The target was a GFA family protein from Nocardia sp. NBC_01388.

Target sequence: MDGKFLSSVLGAQQLRSQVDGGCLCGNIRFSATGAPDFPHLCSCEHCQRLSGAPVMSWVSFPSEGFEWTGPGGEPTWFETFPQICRGFCPSCGSTMASKGDEEGLVGVTMMSLDDHTSLVPERQSFRPNAVPWLPIVGAQD

Starting minibinder sequence: NPSSEDEFYKRIAKRMAREILELAKKLGVTDKELIELLKDVIKRGDLRDLKEYLRYFYHVLPLPEKLKKQIKKYLKIAKRYIKEDRKRKRQ

Computed backbone of the complex, before any changes:
């Protein structure tokens, strides 16, 4: 086997985009190999009450190539709309996932990512519900 | 071409929000949250926000059946356009 073949195999493996993430305690973890979709903030009531924060940050990944990899398996799912769920770690309380809104996608909270620095949300949903003491991402005056 | 297609989706979102708001007015709906969220889409043309708002209206708000039917129709259309836009941007 020549060195060109080995270099080609390693190069192809490094070209696959893989991100990893998890909850605070490590019980619930995930990996995703697909392209991220729609990094954004949300100030809806569900996001505010479920997190205790004025906004949550989200990004979705294709469910193909998304796996739960931690010792706790999948998060615990809570239904917020018919067939649309929010996921949290039952051990540490981290809110970290959503599913069911769009077939073929899994949502995660951006702060669950091990490396979130390359994803910059430029939009905020439910702006009319935002608190007045926190600037709105993507607002133009 | 990407910026002209972004403007297309913006115009579509605004039009759907206006039509739902007009039907709501004809039916006597005065829910302030619905009105504020639809005005937000009319101002900014955010199609993904429209999808989120329509889903909320359909499942949570006590609305006349005629209005819920139009909301459900436009929710399906918004989901289709979002999926099409996602495919285009993966190029």
């Amino acid at each position: 086997m020549d060195g060109k073949f080995l270099s080609s195999v390693l190069g192809a493996q490094q070209l696959r985009s893989q991100v990893d993430g998890g909850c605070l305690c490590g019980n619930i973890r995930f990996s995703a190999t697909g392209a991220p979709d729609f990094p954004h903030l949300c100030s809806c009531e569900h996001c505010q009450r479920l997190s205790g924060a004025p906004v949550m940050s989200w990004v979705s990944f294709p469910s193909e190539g998304f796996e739960w990899t931690g010792p706790g398996g999948e998060p615990t799912w809570f239904e917020t709309f018919p067939q649309i769920c929010r996921g949290f770690c039952p051990s540490c309380g981290s809110t970290m996932a959503s599913k069911g809104d769009e077939e073929g996608l899994v949502g995660v909270t951006m702060m669950s990512l091990d490396d979130h620095t390359s994803l910059v949300p430029e939009r905020q949903s439910f702006r009319p519900n935002a608190v007045p003491w926190l600037p709105i991402v993507g607002a133009q005056d | 071409n990407p910026s002209s297609e972004d403007e297309f989706y913006k115009r579509i979102a605004k039009r759907m929000a206006r039509e739902i708001l007009e039907l709501a007015k004809k039916l006597g709906v005065t829910d302030k949250e619905l009105i504020e969220l639809l005005k937000d889409v009319i101002k900014r043309g955010d199609l993904r926000d429209l999808k989120e708002y329509l889903r909320y209206f359909y499942h949570v708000l006590p609305l006349p059946e005629k209005l819920k039917k139009q909301i459900k129709k436009y929710l399906k259309i918004a989901k289709r356009y979002i999926k099409e836009d996602r495919k285009r941007k993966r190029q």

All structures here were computed rather than measured, and every statement about binding rests on a prediction.

The first variant combined Leu37Val in the binder's second helix with Arg86Met in its fourth. Leu37 had rested against the target's Phe126 and Pro128, while Arg86 formed salt bridges with target Asp37 and Glu102. The predicted interaction suffered, and the starting design remained the current lead. The variant could not be placed on the target with confidence, so its contacts were unknown. A shorter hydrophobic side chain, a lost positive charge or both may have been responsible.

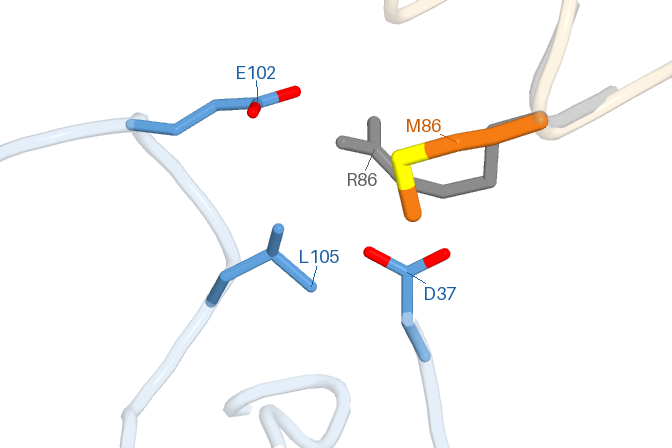
Arg86Met near target Asp37, Glu102 and Leu105, overlaid on the starting pose, with the old side chain gray, the new one orange and target residues blue. The close-ups each come from a single predicted structure, whose polar contacts are dashed; a bond that most other predictions lack is treated as absent in the text.

Arg48Glu and Glu52Lys reversed charges on the third helix. Arg48 had paired with target Asp37 and touched Phe38, while Glu52 sat near the like-charged target Asp101 and against Phe126. Predicted association was disfavored relative to the current lead. Lys52 hydrogen-bonded to target His40 and Ser125, but Glu48, now against Phe38 and Arg123, could not pair with Asp37. That loss may have outweighed the removal of repulsion at position 52.

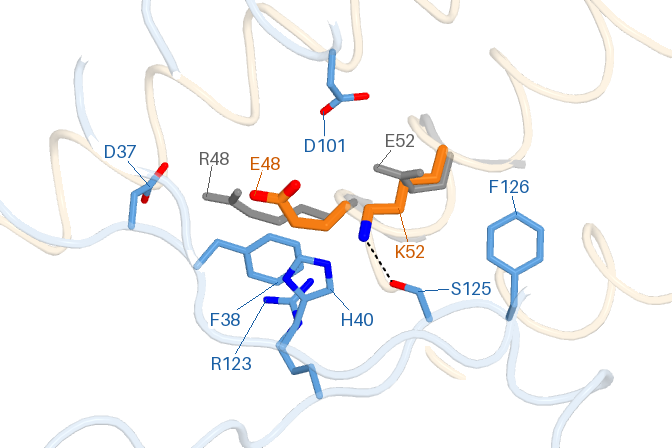
Arg48Glu and Glu52Lys among target Asp37, Phe38, His40, Asp101, Arg123, Ser125 and Phe126.

Next came Arg44Glu in the second helix and His59Tyr in the third. Arg44 had lain against the target's Arg127, positive beside positive, and His59 against its Pro82. The pair was predicted to enhance affinity, and the variant became the current lead. Glu44 still touched Arg127, while binder Asp40 and Asp49 gained salt bridges to it, Asp49 also reaching Arg123. Tyr59 covered target Phe81 as well as Pro82, although binder Tyr56 and Val60 left Phe81. Relieved repulsion and broader aromatic packing were both plausible contributors.

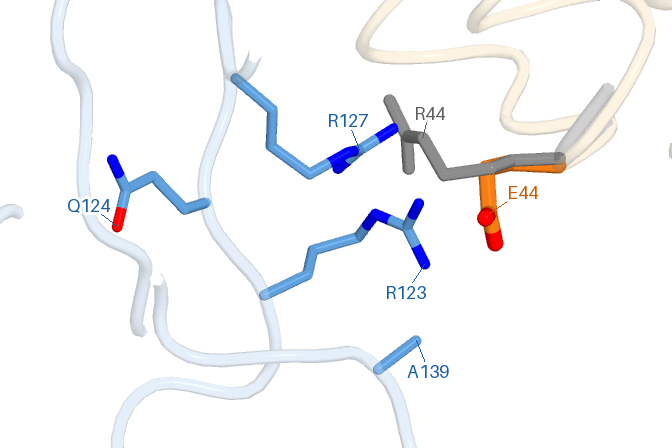
Arg44Glu beside target Arg123, Gln124 and Arg127.

Glu36Asp shortened a second-helix residue that only grazed target Pro128, and Phe57Ile replaced a third-helix residue with no lasting target contact. In the model, this binder held the target more firmly, and both substitutions were carried forward. Asp36 still just brushed Pro128 and Ile57 stayed clear of the target, so the contacts did not explain the gain.

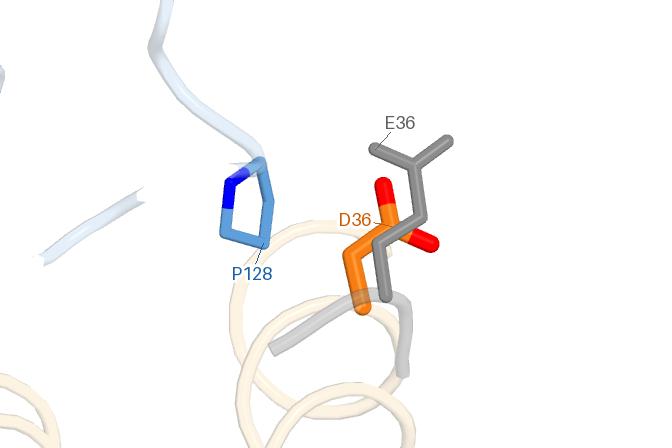
Glu36Asp near target Pro128.

Arg55Ala and Tyr59Gly trimmed the third helix. Arg55 had packed against target Phe81 and Ile84 and paired with Asp101, while Tyr59 covered Phe81 and Pro82. The computed interaction weakened, and the current lead stood. Ala55 made no steady contact and Gly59 hardly reached Pro82. Binder Val60 returned to Phe81, but was probably a poor replacement for the large side chains. Glycine also tends to destabilize helices.

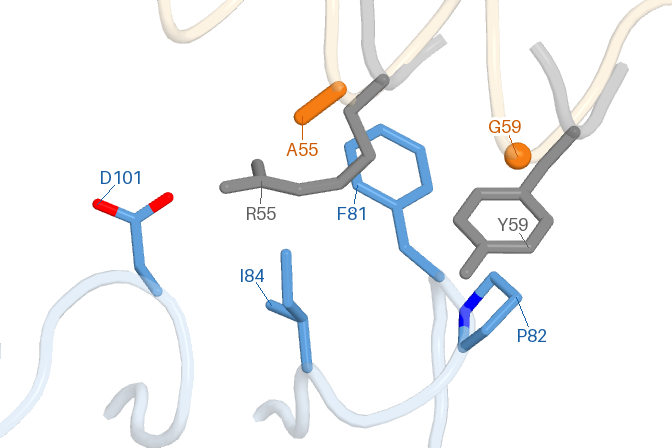
Arg55Ala and Tyr59Gly facing target Phe81, Pro82, Ile84 and Asp101.

Asp40Ser and Asp49Glu altered the acids facing the target's basic patch. Asp40 had paired with target Arg127 and touched Pro128; Asp49, in the third helix, had bridged Arg123 and Arg127 and hydrogen-bonded to Ser125. For this binder, predicted association was less favorable than for the current lead. Ser40 offered Arg127 only a hydrogen bond, and Glu49 kept Arg127 but lost Arg123 and Ser125. The thinner charge network was a likely cause.

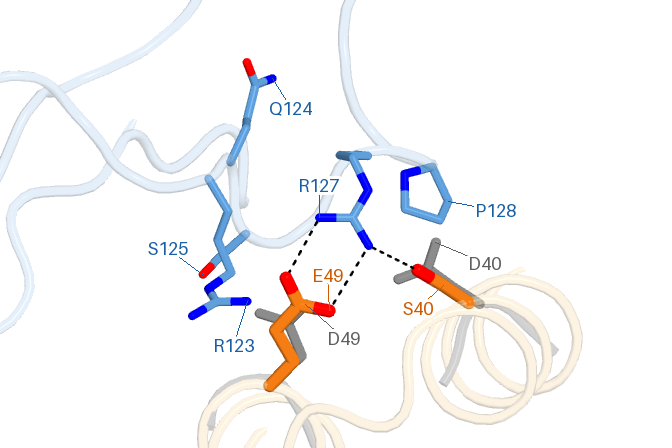
Asp40Ser and Asp49Glu beside target Arg123, Ser125, Arg127 and Pro128.

Another variant carried Asp46Pro, in the loop before the third helix, and Glu52Met. Asp46 had formed a salt bridge with target Arg123, and Glu52 still lay near target Asp101. The prediction classed this pair as affinity-enhancing, making it the current lead. Pro46 kept contact with Arg123, Met52 settled against target Phe38 and Phe126, and binder Arg86 gained a hydrogen bond to the backbone of target Glu103. Methionine plausibly replaced repulsion with hydrophobic packing, while proline may have stiffened the loop.

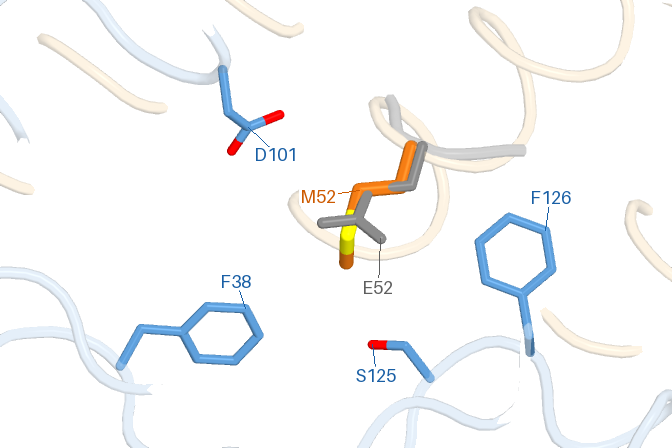
Glu52Met among target Phe38, Asp101, Ser125 and Phe126.

Glu44Lys and Arg48Leu followed. Glu44 had only skimmed target Arg123 and Arg127, whereas Arg48 now bridged target Asp37 and Glu102 and lay against Phe38. The binder was predicted to hold the target less firmly, and neither substitution was kept. Leu48 retained only Phe38, Lys44 placed a positive charge against Arg127, and binder Arg86 lost its backbone hydrogen bond. Either substitution could have spoiled the charge match.

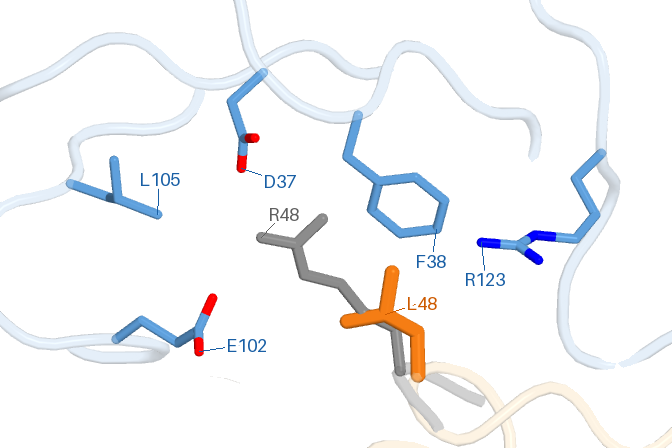
Arg48Leu near target Asp37, Phe38 and Glu102.

Lys43Arg changed a second-helix residue without a stable target contact, and Tyr59Phe removed the hydroxyl from the ring lying on target Phe81 and Pro82. The modelled interaction was essentially unaffected, so the current lead stayed. Arg43 approached the like-charged target Arg127, while Phe59 packed as tyrosine had, suggesting that the ring mattered more than its hydroxyl.

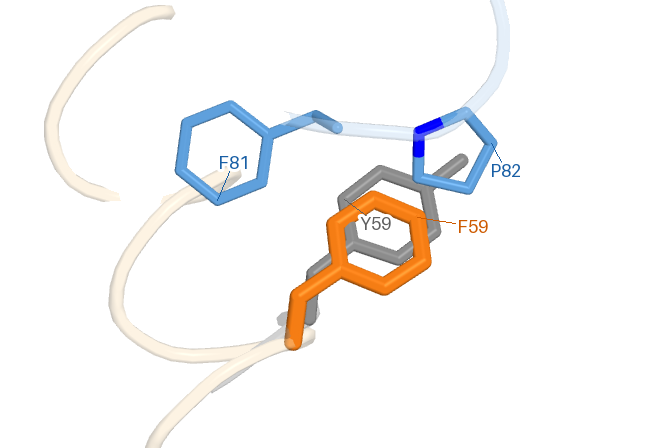
Tyr59Phe against target Phe81 and Pro82.

Asp40Glu lengthened the acid touching target Arg127 and Pro128, while Glu44Ala removed the one at the edge of Arg123 and Arg127. Predicted association was on par with the current lead, which was retained. Glu40 preserved the salt bridge to Arg127, although binder Asp49 lost its own, and Ala44 made no regular contact. Position 44 apparently did not require a negative charge.

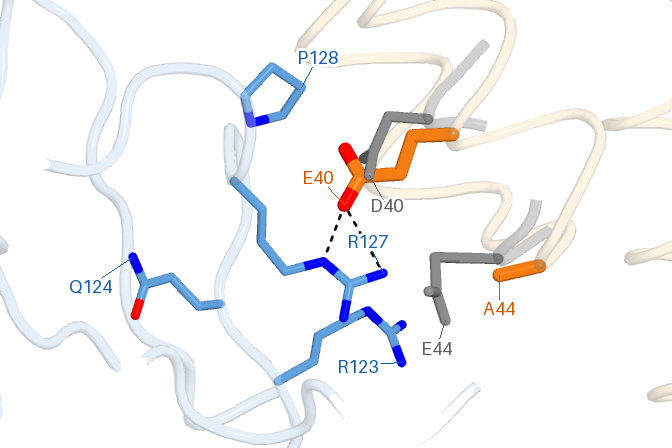
Asp40Glu and Glu44Ala near target Arg123, Arg127 and Pro128.

Arg48Gln was then combined with Tyr59Phe. Arg48 had engaged target Asp37, Phe38 and Glu102, and Tyr59 the Phe81–Pro82 patch. The combination was predicted to reduce affinity and was dropped. Phe59 preserved its packing, but Gln48 kept only Phe38, and binder Arg86 again lost its bond to target Glu103. Since Tyr59Phe had appeared tolerable earlier, the missing charge at position 48 was the likelier cause.

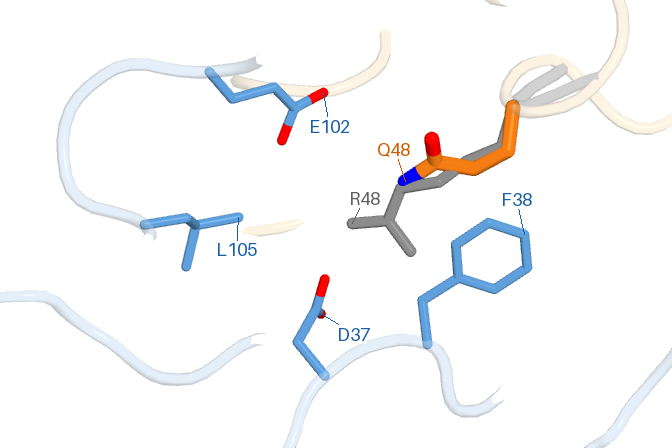
Arg48Gln beside target Asp37, Phe38 and Glu102.

Pro46Asp restored the original loop residue, alongside Asp49Ser. Pro46 had rested on target Arg123, while Asp49 bonded to Ser125 and Arg127. The modelled binder gripped the target less firmly and was set aside. Asp46 regained its salt bridge and Ser49 still hydrogen-bonded to Ser125, but target Arg127 lost its pairing with both binder positions 40 and 49. Binder Arg48 also lost target Glu102. One restored salt bridge apparently could not offset this wider loosening.

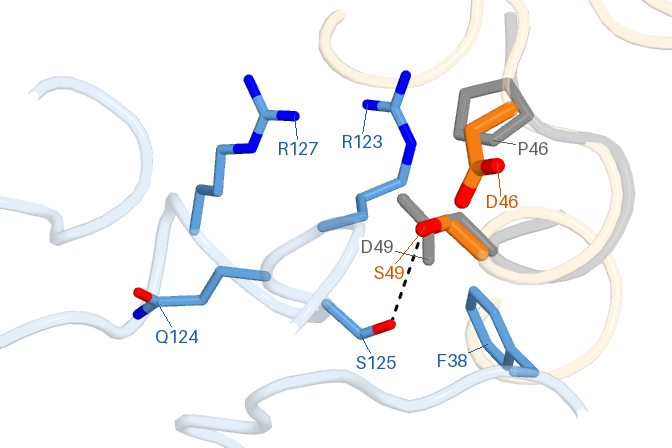
Pro46Asp and Asp49Ser near target Arg123, Ser125 and Arg127.

Asp40Gly removed the side chain contacting target Arg127 and Pro128, while Asp49Glu extended the one contacting Ser125 and Arg127. The predicted interaction was about the same, leaving the current lead in place. Gly40 had no steady contact, but Glu49 lay against Ser125 and bridged both Arg123 and Arg127, and binder Glu44 also paired with Arg127. Neighboring acids seemed to compensate here, unlike in the earlier Asp40Ser and Asp49Glu variant, where Glu49 missed Arg123.

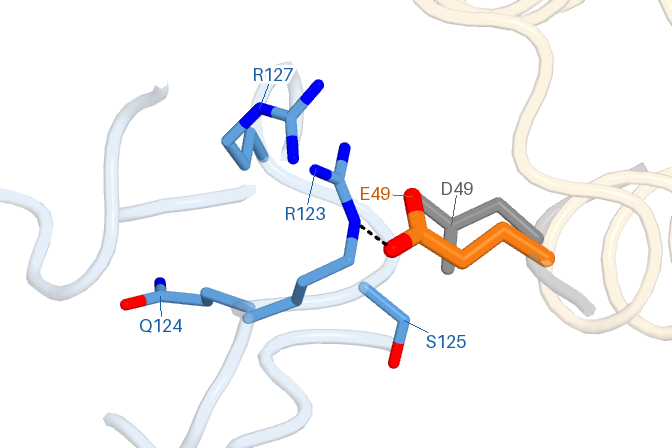
Asp49Glu beside target Arg123, Ser125 and Arg127.

Arg48His and Arg86Gln replaced arginines facing the target's acidic loops. Arg48 had bridged target Asp37 and Glu102; Arg86 had paired with Glu102, bonded to the Glu103 backbone and touched Asp37 and Leu105. Computed association was disfavored, and the current lead was kept. His48 touched only target Phe38, while Gln86 hydrogen-bonded to Asp37 and Glu102. These largely neutral side chains probably could not stand in for salt bridges.

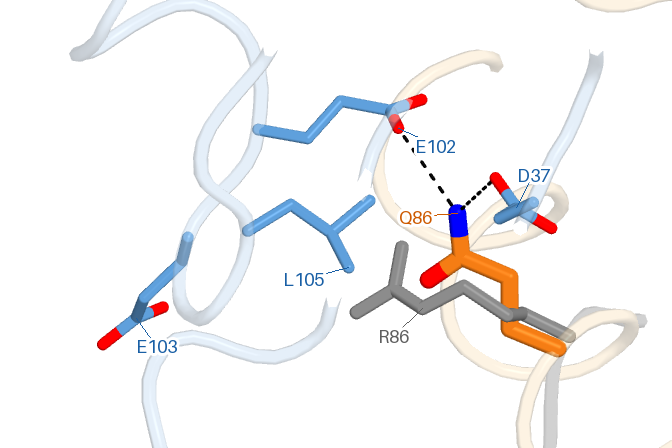
Arg86Gln among target Asp37, Glu102, Glu103 and Leu105.

Tyr59Lys replaced the ring on target Phe81 and Pro82, and Arg90Gln changed a fourth-helix residue that barely reached target Pro62. The pair was predicted to reduce affinity sharply and was discarded. Lys59 shifted to target Ile84, while Gln90 merely grazed Ala35. Binder Arg55 lost Phe81, and binder Arg48 and Lys83 lost salt bridges to target Glu102 and Glu103, respectively. Exchanging an aromatic ring for a charge at a hydrophobic patch was the likelier explanation, though it was not tested alone.

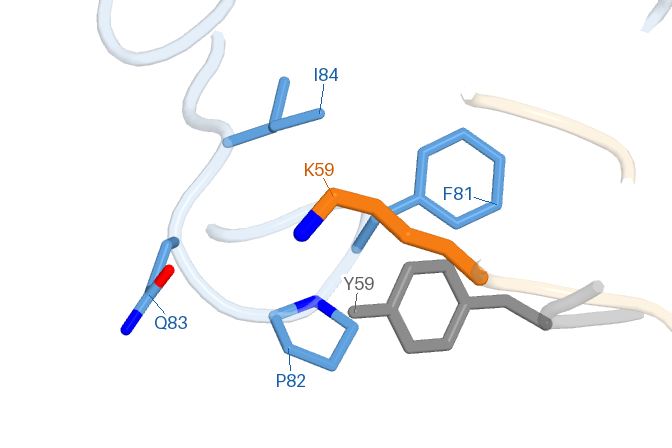
Tyr59Lys near target Phe81, Pro82 and Ile84.

Pro46Ala changed the loop residue against target Arg123, and Tyr53Trp enlarged a third-helix residue that packed against target Phe126 and hydrogen-bonded to its backbone. The binder was expected to hold the target less firmly, and the current lead stood. Ala46 and Trp53 kept their packing partners, but the hydrogen bond disappeared, and binder Arg48 and Arg86 lost some contacts. The missing hydroxyl, a looser loop or both may have mattered.

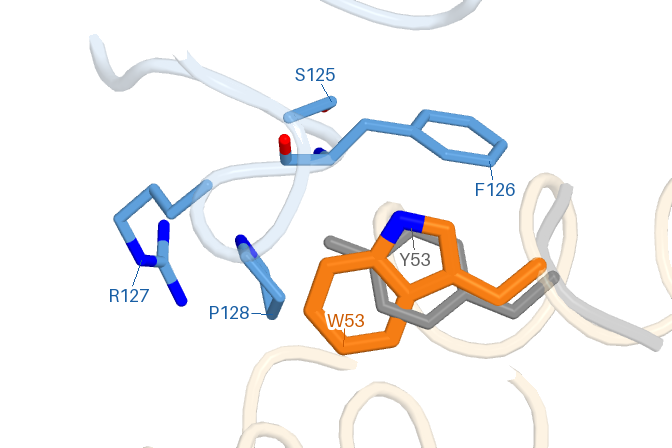
Tyr53Trp beside target Ser125, Phe126, Arg127 and Pro128.

The best design overall was the lead established by Asp46Pro and Glu52Met, which also carried Arg44Glu, His59Tyr, Glu36Asp and Phe57Ile. Its interface was modelled confidently, and its predicted binding was far better than that of the starting design.

Final sequence: NPSSEDEFYKRIAKRMAREILELAKKLGVTDKELIDLLKDVIKEGPLRDLKMYLRYIYYVLPLPEKLKKQIKKYLKIAKRYIKEDRKRKRQ

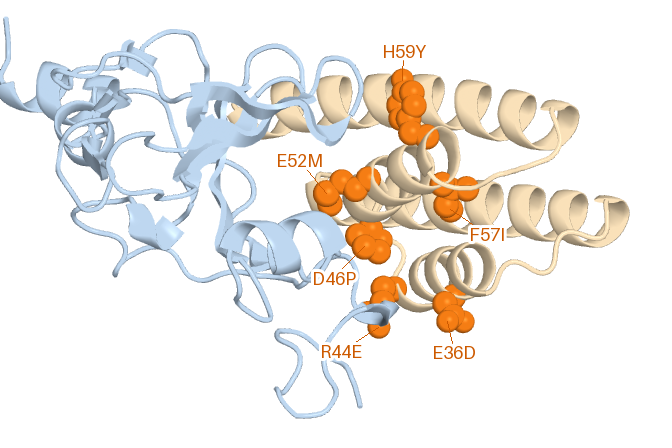
The final complex, with the target pale blue, the binder pale orange and side chains that differ from the start as orange spheres.

Although substitutions always came in pairs, leaving individual roles inferred, the predictions favored hydrophobic packing flanked by matched charges. Binder Leu37, Met52, Tyr53 and Tyr56 surrounded target Phe126, with Tyr53 also bonding to its backbone. An aromatic ring at position 59, tyrosine or phenylalanine, suited target Phe81 and Pro82, supported by the long side chain of binder Arg55.

The target's acidic Asp37 and Asp101–Glu103 favored positive partners, especially binder Arg48 and Arg86, along with Lys51, Arg55 and Lys83. Its Arg123 and Arg127 favored nearby acids, shared flexibly among binder positions 40, 44 and 49, with proline in the loop at 46. The predictions argued against removing the charge at 48 or 86, placing a positive residue at 44 or an acid at 52, and giving up the ring at 59 or the tyrosine at 53.